# Designing an antibody Fv against the McjB C-terminal domain-containing protein

Target, a microcin J25-processing protein McjB C-terminal domain-containing protein from unclassified Bacteroidota: MKYAIYKVFKVSPLERNFFFNAFFTSFFIRIKLIFVPFSKYSKKIGTLNVLPEKTIDFDEVLVANIKQAIRRSVKYSLWRNKCLEQSVTAKKMLQKRNVSSTIYFGVRKNDDKLEAHAWVKIGDTFVIGEKNHDAFTVVAFYT

Starting binder (heavy chain H: and light chain L:, each numbered sequentially): VH: QVQLQQSGPELVRPGVSVKISCKGSGYTFSYYFMHWVKQSHAESLEWIGVIYPGNGKTNYNQKFKDKATMTVDISSSTAYLELARLTSEDSAIYYCARSVSSNLPFEYWGQGTLVTVSS VL: DIVMTQTPKFLLVSAGDKVTITCKASQSIGFLLTWYQQKPGQSPKLLIYYASNRYAGVPDRFTGSGYGTDFTFTISTVQAEDLAVYFCQQGFSGPQTFGGGTKVEIK

Predicted structure:
Amino acid sequence: MKYAIYKVFKVSPLERNFFFNAFFTSFFIRIKLIFVPFSKYSKKIGTLNVLPEKTIDFDEVLVANIKQAIRRSVKYSLWRNKCLEQSVTAKKMLQKRNVSSTIYFGVRKNDDKLEAHAWVKIGDTFVIGEKNHDAFTVVAFYT
Amino acid sequence: QVQLQQSGPELVRPGVSVKISCKGSGYTFSYYFMHWVKQSHAESLEWIGVIYPGNGKTNYNQKFKDKATMTVDISSSTAYLELARLTSEDSAIYYCARSVSSNLPFEYWGQGTLVTVSS
Amino acid sequence: DIVMTQTPKFLLVSAGDKVTITCKASQSIGFLLTWYQQKPGQSPKLLIYYASNRYAGVPDRFTGSGYGTDFTFTISTVQAEDLAVYFCQQGFSGPQTFGGGTKVEIK
Repeated sequence: MKYAIYKVFKVSPLERNFFFNAFFTSFFIRIKLIFVPFSKYSKKIGTLNVLPEKTIDFDEVLVANIKQAIRRSVKYSLWRNKCLEQSVTAKKMLQKRNVSSTIYFGVRKNDDKLEAHAWVKIGDTFVIGEKNHDAFTVVAFYT
Repeated sequence: QVQLQQSGPELVRPGVSVKISCKGSGYTFSYYFMHWVKQSHAESLEWIGVIYPGNGKTNYNQKFKDKATMTVDISSSTAYLELARLTSEDSAIYYCARSVSSNLPFEYWGQGTLVTVSS
Repeated sequence: DIVMTQTPKFLLVSAGDKVTITCKASQSIGFLLTWYQQKPGQSPKLLIYYASNRYAGVPDRFTGSGYGTDFTFTISTVQAEDLAVYFCQQGFSGPQTFGGGTKVEIK
């Protein structure tokens, strides 16, 4: 009880708002990915295959808060919340705050299996999915 | 402003090696793929390979695997192409080019480095 | 290796003419095709990526289309400054391969 109370008091009102935004956004994203054809949903993610602007000014604290909120929301989600869901969640959270970002969808063949990965960048900076992204072939991206 | 600045022209004798450089500026060097392209004639472009500076991993065109070595120095934001055991067939202009991913278009190109192998 | 067959090899046109260049891939590459322009004494420049997407700052007279194996690049109203060699490139499978180029000259 004391440790649980301490955790609640360590999280600022701002951090709580980011967490709940990530938590509920990822839930609705999961629902949409199950029930909505991606071709219809992808129009809300961004513009297909538009290369991002060369430089983008953004608040590094905002990006850190989004990363942490998504990481925390994964711990408590009762739904699938993998690289795809996390990346779409990050894209949506950035859109809500008028920050331009690009989500990439990649594939690779590994031992005759097709693997998929998704990641999000703001200009040069990775928000989600940096690990192993270099091993994938980009088949679509949305800015 | 993104720029790729290559080292100057090389005039070399057959059998020696040459190492050309490509310095990237105006972006985070370790987060973008660097390609090398050979231009033997005005209408002949050949992909040599790609290196990802973030982890040093390379993928070579098999044609160039025994000829070319790609390396990076992250601290100086510089990519290198070393060409071994040069022959007259290696005389060409060599370009570096940057992409967001290994298969995405090459948005930025260096000015090219002329390598001339004289007999 | 995926062979990119680019035609024609050479075009001599007047300013204001329409230029059409084609690339044919030896196997399907989806839409993973890029067009570059190389003016005399310069490095290649990106014009069109993923078959039809115009890169930022590229004039509207440059267009691309196609899917699978057959791709078309068009300059709707050619200008003197468009004198260059044009290359297609596939980004589907390694090694990434280029077409043989099309030299466009203005009379």

All structures and binding effects here are computed, not measured.

## Round 1

Does L:Y49→L improve predicted binding over the starting design?

Result: No, it declines. This framework tyrosine packs against target loop residues N49 and L51 and hydrogen-bonds to their backbone. Leucine cannot make those bonds, which may explain why the variant has no reliable pose.

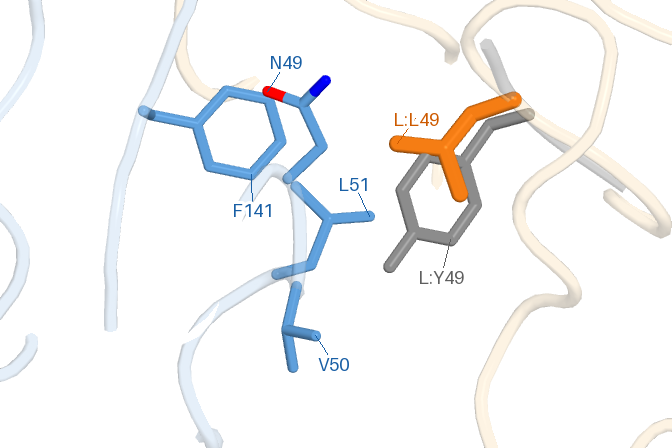
L:Y49→L near target N49 and L51, with the old side chain gray, the new one orange and target residues blue. In every panel, a dashed line is a polar contact in that particular model; a bond that most other predictions lack is treated as absent in the text.

## Round 2

Do H:N103→R, L:F31→L and L:Y49→R disrupt predicted association?

Result: Yes, severely. H:N103 in CDR-H3 lies against target T137 and V138, bonding to the V138 backbone, while L:F31 only grazes the target. The variant cannot be placed confidently. Long, charged arginines may suit neither backbone-binding site, but their effects are not separable.

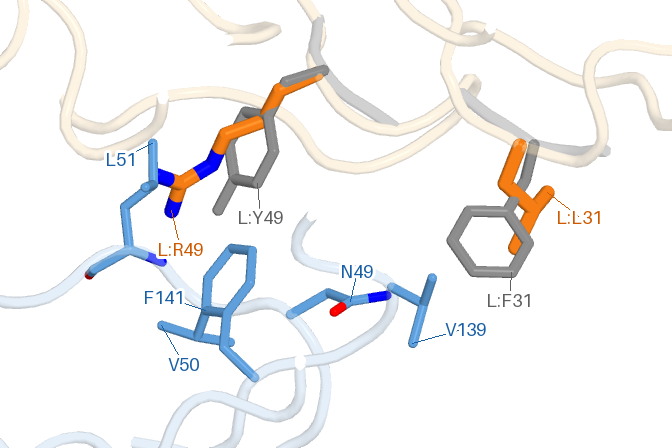
L:Y49→R and L:F31→L, overlaid on the earlier pose, near target N49, L51 and V139.

## Round 3

Are H:F33→L, L:L32→F and L:Y50→K bad news for predicted binding?

Result: Yes, very bad. H:F33 rests on target D134, and L:L32 brushes target V138. L:Y50 packs on target N49 and F141 and bonds to the V138 backbone. No dependable pose emerges, possibly because two contacting rings disappear together.

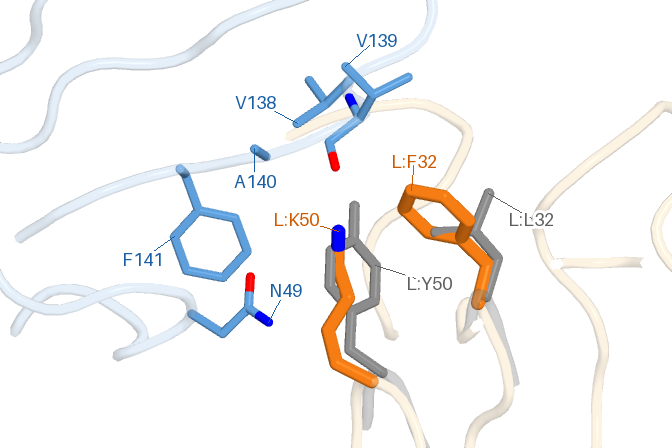
L:Y50→K and L:L32→F near target N49, V138 and F141.

## Round 4

How does H:S101→N rank against the running best in predicted binding?

Result: Above it, so the mutation is kept. In CDR-H3, serine packs only on target V138, whereas the larger asparagine also reaches target Y104, plausibly filling spare room. Elsewhere, L:N53 gains contact with target N49, and H:T28 releases target D124.

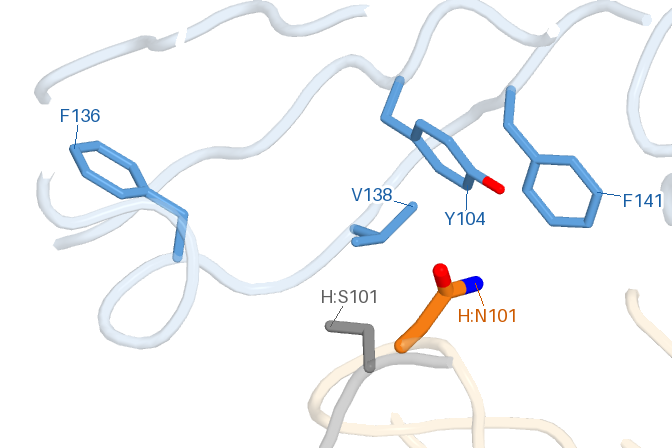
H:S101→N near target Y104 and V138.

## Round 5

Do H:Y32→I, H:Y52→I and L:Y49→W weaken or strengthen predicted binding?

Result: They weaken it greatly. H:Y32 hydrogen-bonds to target D124, H:Y52 to target H133, and L:Y49 to the target's loop backbone. Each replacement removes a hydroxyl and changes shape, perhaps explaining why no trustworthy pose remains.

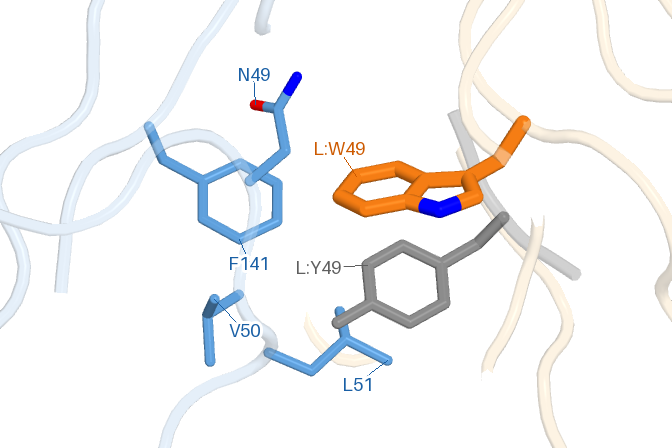
L:Y49→W near target N49, L51 and F141.

## Round 6

Do H:Y52→L, L:Y49→F and L:Y55→E improve predicted binding?

Result: No, it falls sharply, and the pose is uncertain. Leucine removes the ring lying on target H133 and D134. Phenylalanine keeps the ring at L:49 but lacks its hydroxyl. Glutamate puts a charge where L:Y55 meets hydrophobic target L51. Any of these could contribute.

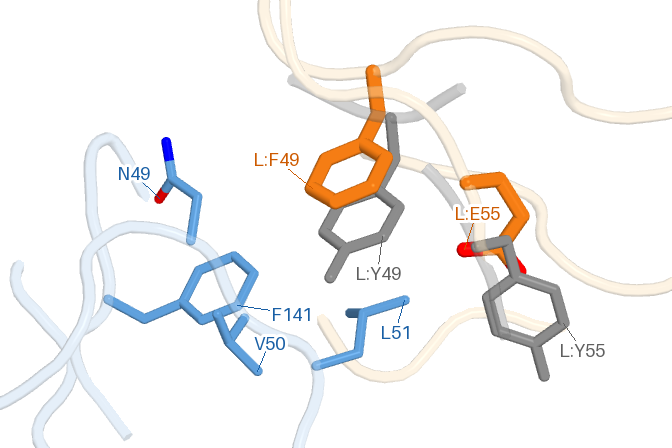
L:Y49→F and L:Y55→E near target N49 and L51.

## Round 7

Do H:N101→S and L:F31→I disrupt modelled association?

Result: Yes, they impair it. Serine gives up asparagine's packing on target Y104 and V138, barely reaching the surface. In CDR-L1, isoleucine loses the packing that L:F31 now makes on target V139. Thinner coverage of these strands seems to outweigh H:T28 regaining target D124.

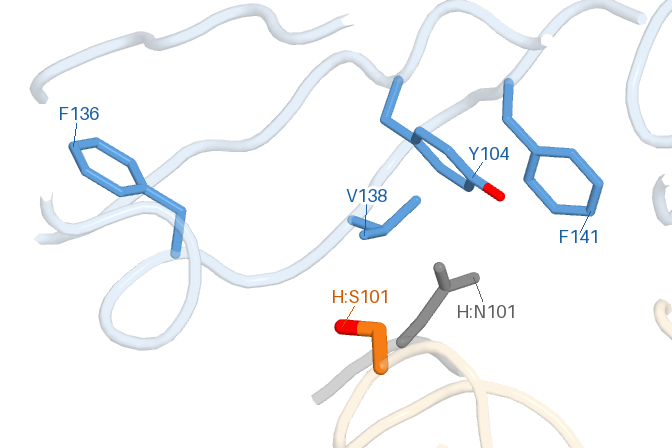
H:N101→S near target Y104, F136 and V138.

## Round 8

Is H:Y52→S bad news for predicted binding?

Result: Yes, very bad. This CDR-H2 tyrosine covers H133 and D134 on a target helix and hydrogen-bonds to H133. Serine retains a hydroxyl, yet the variant has no reliable pose, suggesting that the ring's reach and packing matter.

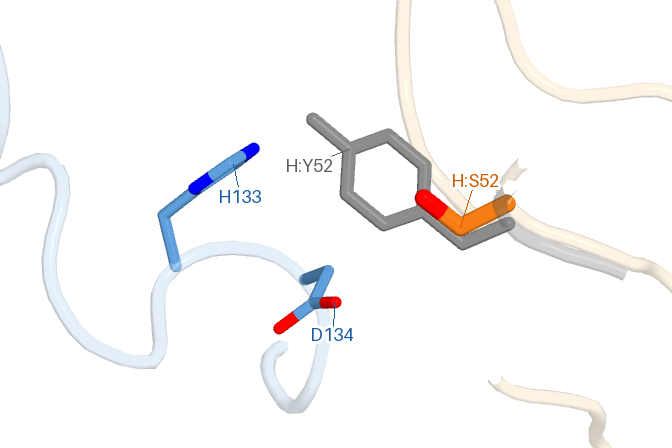
H:Y52→S near target H133 and D134.

## Round 9

Where do H:F33→L, H:E107→D and L:Y50→H rank in predicted binding?

Result: Far below the running best. Leucine replaces the ring on target D134, aspartate shortens a side chain touching target L51, and histidine may not span target N49, V138 and F141 as tyrosine does. Without a credible pose, the cause stays unclear.

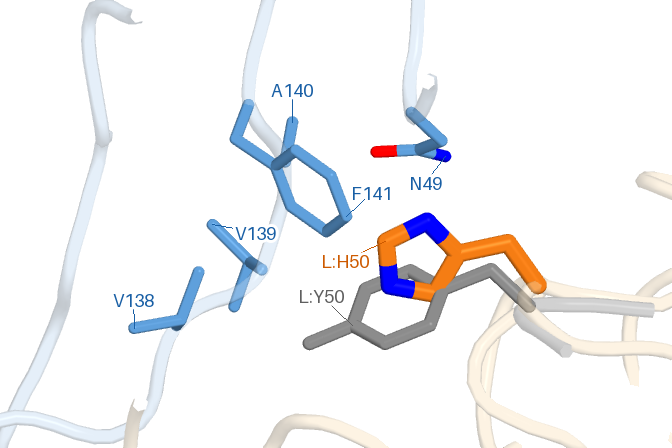
L:Y50→H, overlaid on the earlier pose, near target N49, V138 and F141.

## Round 10

Does L:L32→W weaken or strengthen predicted binding?

Result: It weakens it greatly. This CDR-L1 leucine packs on target V139, and with tryptophan the binder cannot be placed confidently. The double ring is probably too bulky here.

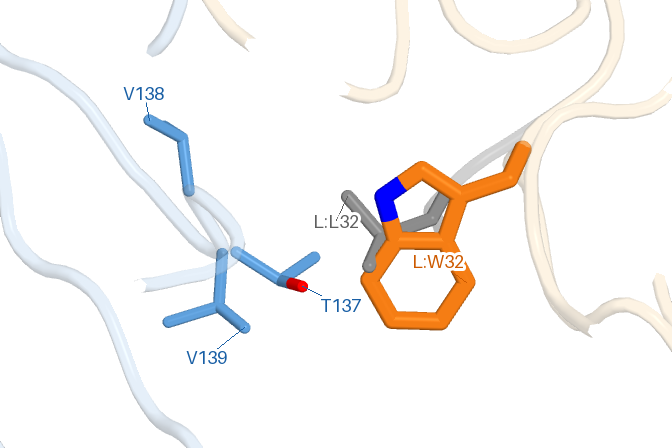
L:L32→W near target T137, V138 and V139.

## Round 11

Does L:N53→Y improve predicted binding?

Result: No, it declines. In CDR-L2, tyrosine keeps asparagine's contact with target N49 and adds target L48. Across the interface, however, H:Y52 loses its hydrogen bond to target H133. Other heavy-chain contacts are gained, so the contacts do not clearly explain the decline.

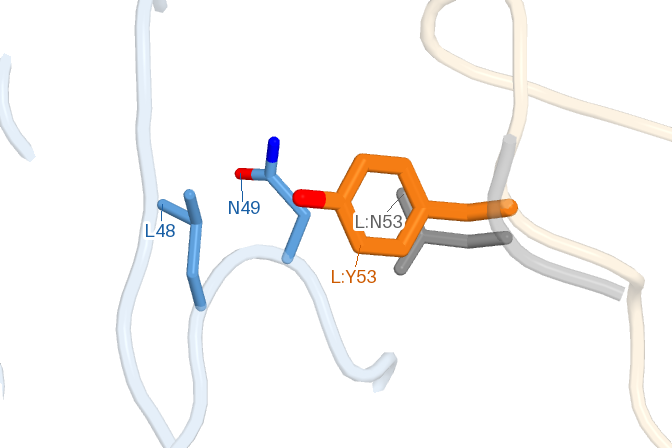
L:N53→Y near target L48 and N49.

## Round 12

Do H:N101→A, L:I29→V and L:F31→N disrupt predicted association?

Result: Yes, severely. Alanine keeps target V138 but misses target Y104. Asparagine at L:31 only skims target V139, and L:L32 loses that contact too. Neither residue at L:29 touches the target steadily. As in round 7, reduced strand packing is a plausible cause.

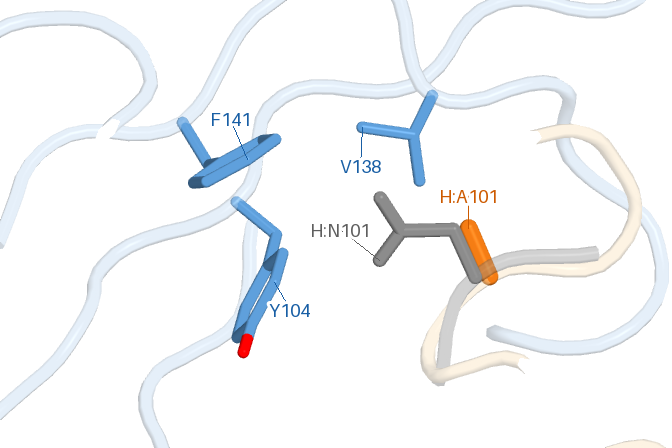
H:N101→A near target Y104 and V138.

## Round 13

Are H:Y31→I, H:N55→K and H:V100→I bad news for predicted binding?

Result: No, they are good news, and all are carried forward. Isoleucine at H:31 preserves packing on target D124. In CDR-H2, positively charged lysine replaces a hydrogen bond to target D134 with a salt bridge and packing. Isoleucine at H:100 settles on target P52, where valine only grazed nearby residues. Charge pairing and fuller packing may both help, though neither is tested alone.

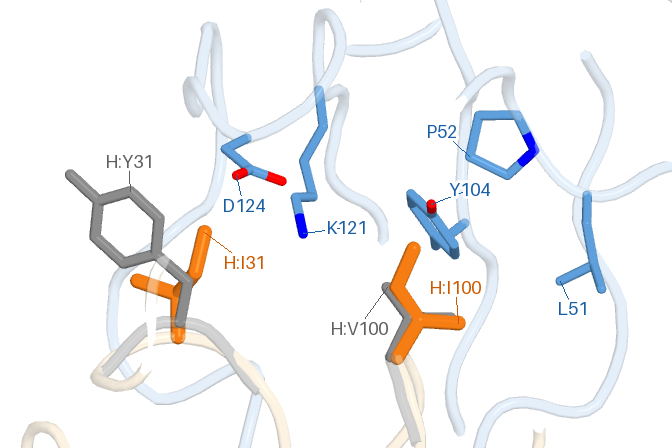
H:V100→I and H:Y31→I near target P52, Y104 and D124.

## Round 14

How do L:L32→F and L:G91→S rank against the running best in predicted binding?

Result: Above it, and both are kept. Phenylalanine maintains packing on target V139, while serine in CDR-L3 loses glycine's faint contact with target T137. H:I31 gains target F126, and H:I100 takes over target Y104 from H:N101. The contacts do not single out a cause. L:F32 also appears in round 3, so that loss may stem from its companion mutations.

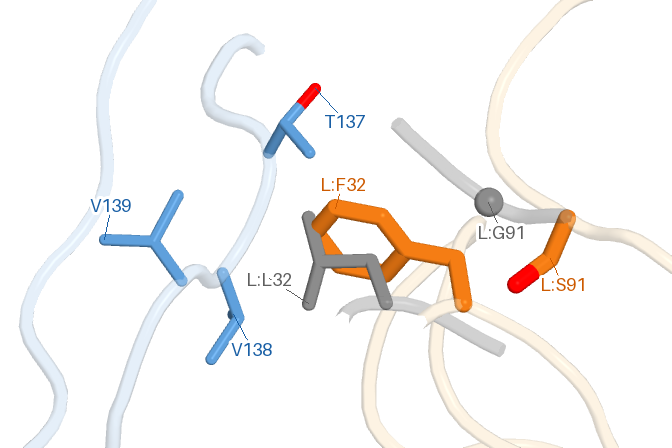
L:L32→F and L:G91→S near target T137, V138 and V139.

## What this target wants

The overall best design is: VH: QVQLQQSGPELVRPGVSVKISCKGSGYTFSIYFMHWVKQSHAESLEWIGVIYPGKGKTNYNQKFKDKATMTVDISSSTAYLELARLTSEDSAIYYCARSINSNLPFEYWGQGTLVTVSS VL: DIVMTQTPKFLLVSAGDKVTITCKASQSIGFFLTWYQQKPGQSPKLLIYYASNRYAGVPDRFTGSGYGTDFTFTISTVQAEDLAVYFCQQSFSGPQTFGGGTKVEIK

It combines H:Y31→I, H:N55→K, H:V100→I, H:S101→N, L:L32→F and L:G91→S, and is predicted to bind far better than the start, with a confidently modelled interface.

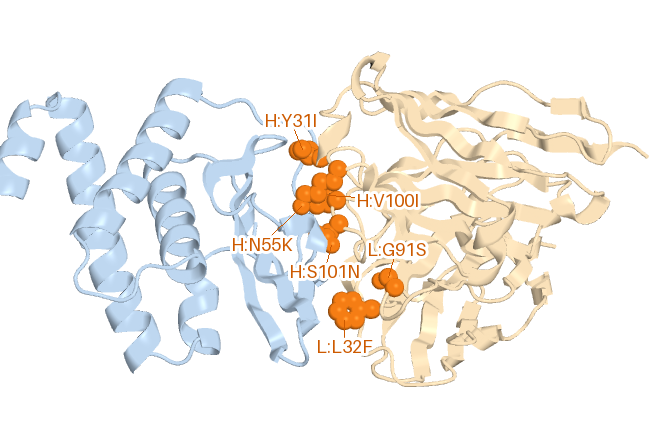
The whole final complex, with the target pale blue, the binder pale orange and side chains that differ from the start as orange spheres.

The predictions favor tyrosine at L:49 for the backbone of target N49 and L51, and L:Y50 and H:N103 for the backbone of target V138. Around target D134, they favor the rings of H:Y52 and H:F33 beside a positive H:K55. H:T28 and H:Y32 supply hydrogen bonds to target D124.

The more hydrophobic surface suits moderate bulk: H:I100 on target P52 and Y104, H:N101 on target V138, H:L104 on target V138 and F141, L:Y55 on target L51, and L:F32 on target V139.

Single mutations argue against leucine at L:49, serine at H:52, tryptophan at L:32 and tyrosine at L:53. Combined mutations also caution, less specifically, against replacing the other contacting rings at H:32, H:33, L:31, L:50 and L:55, or shrinking H:N101.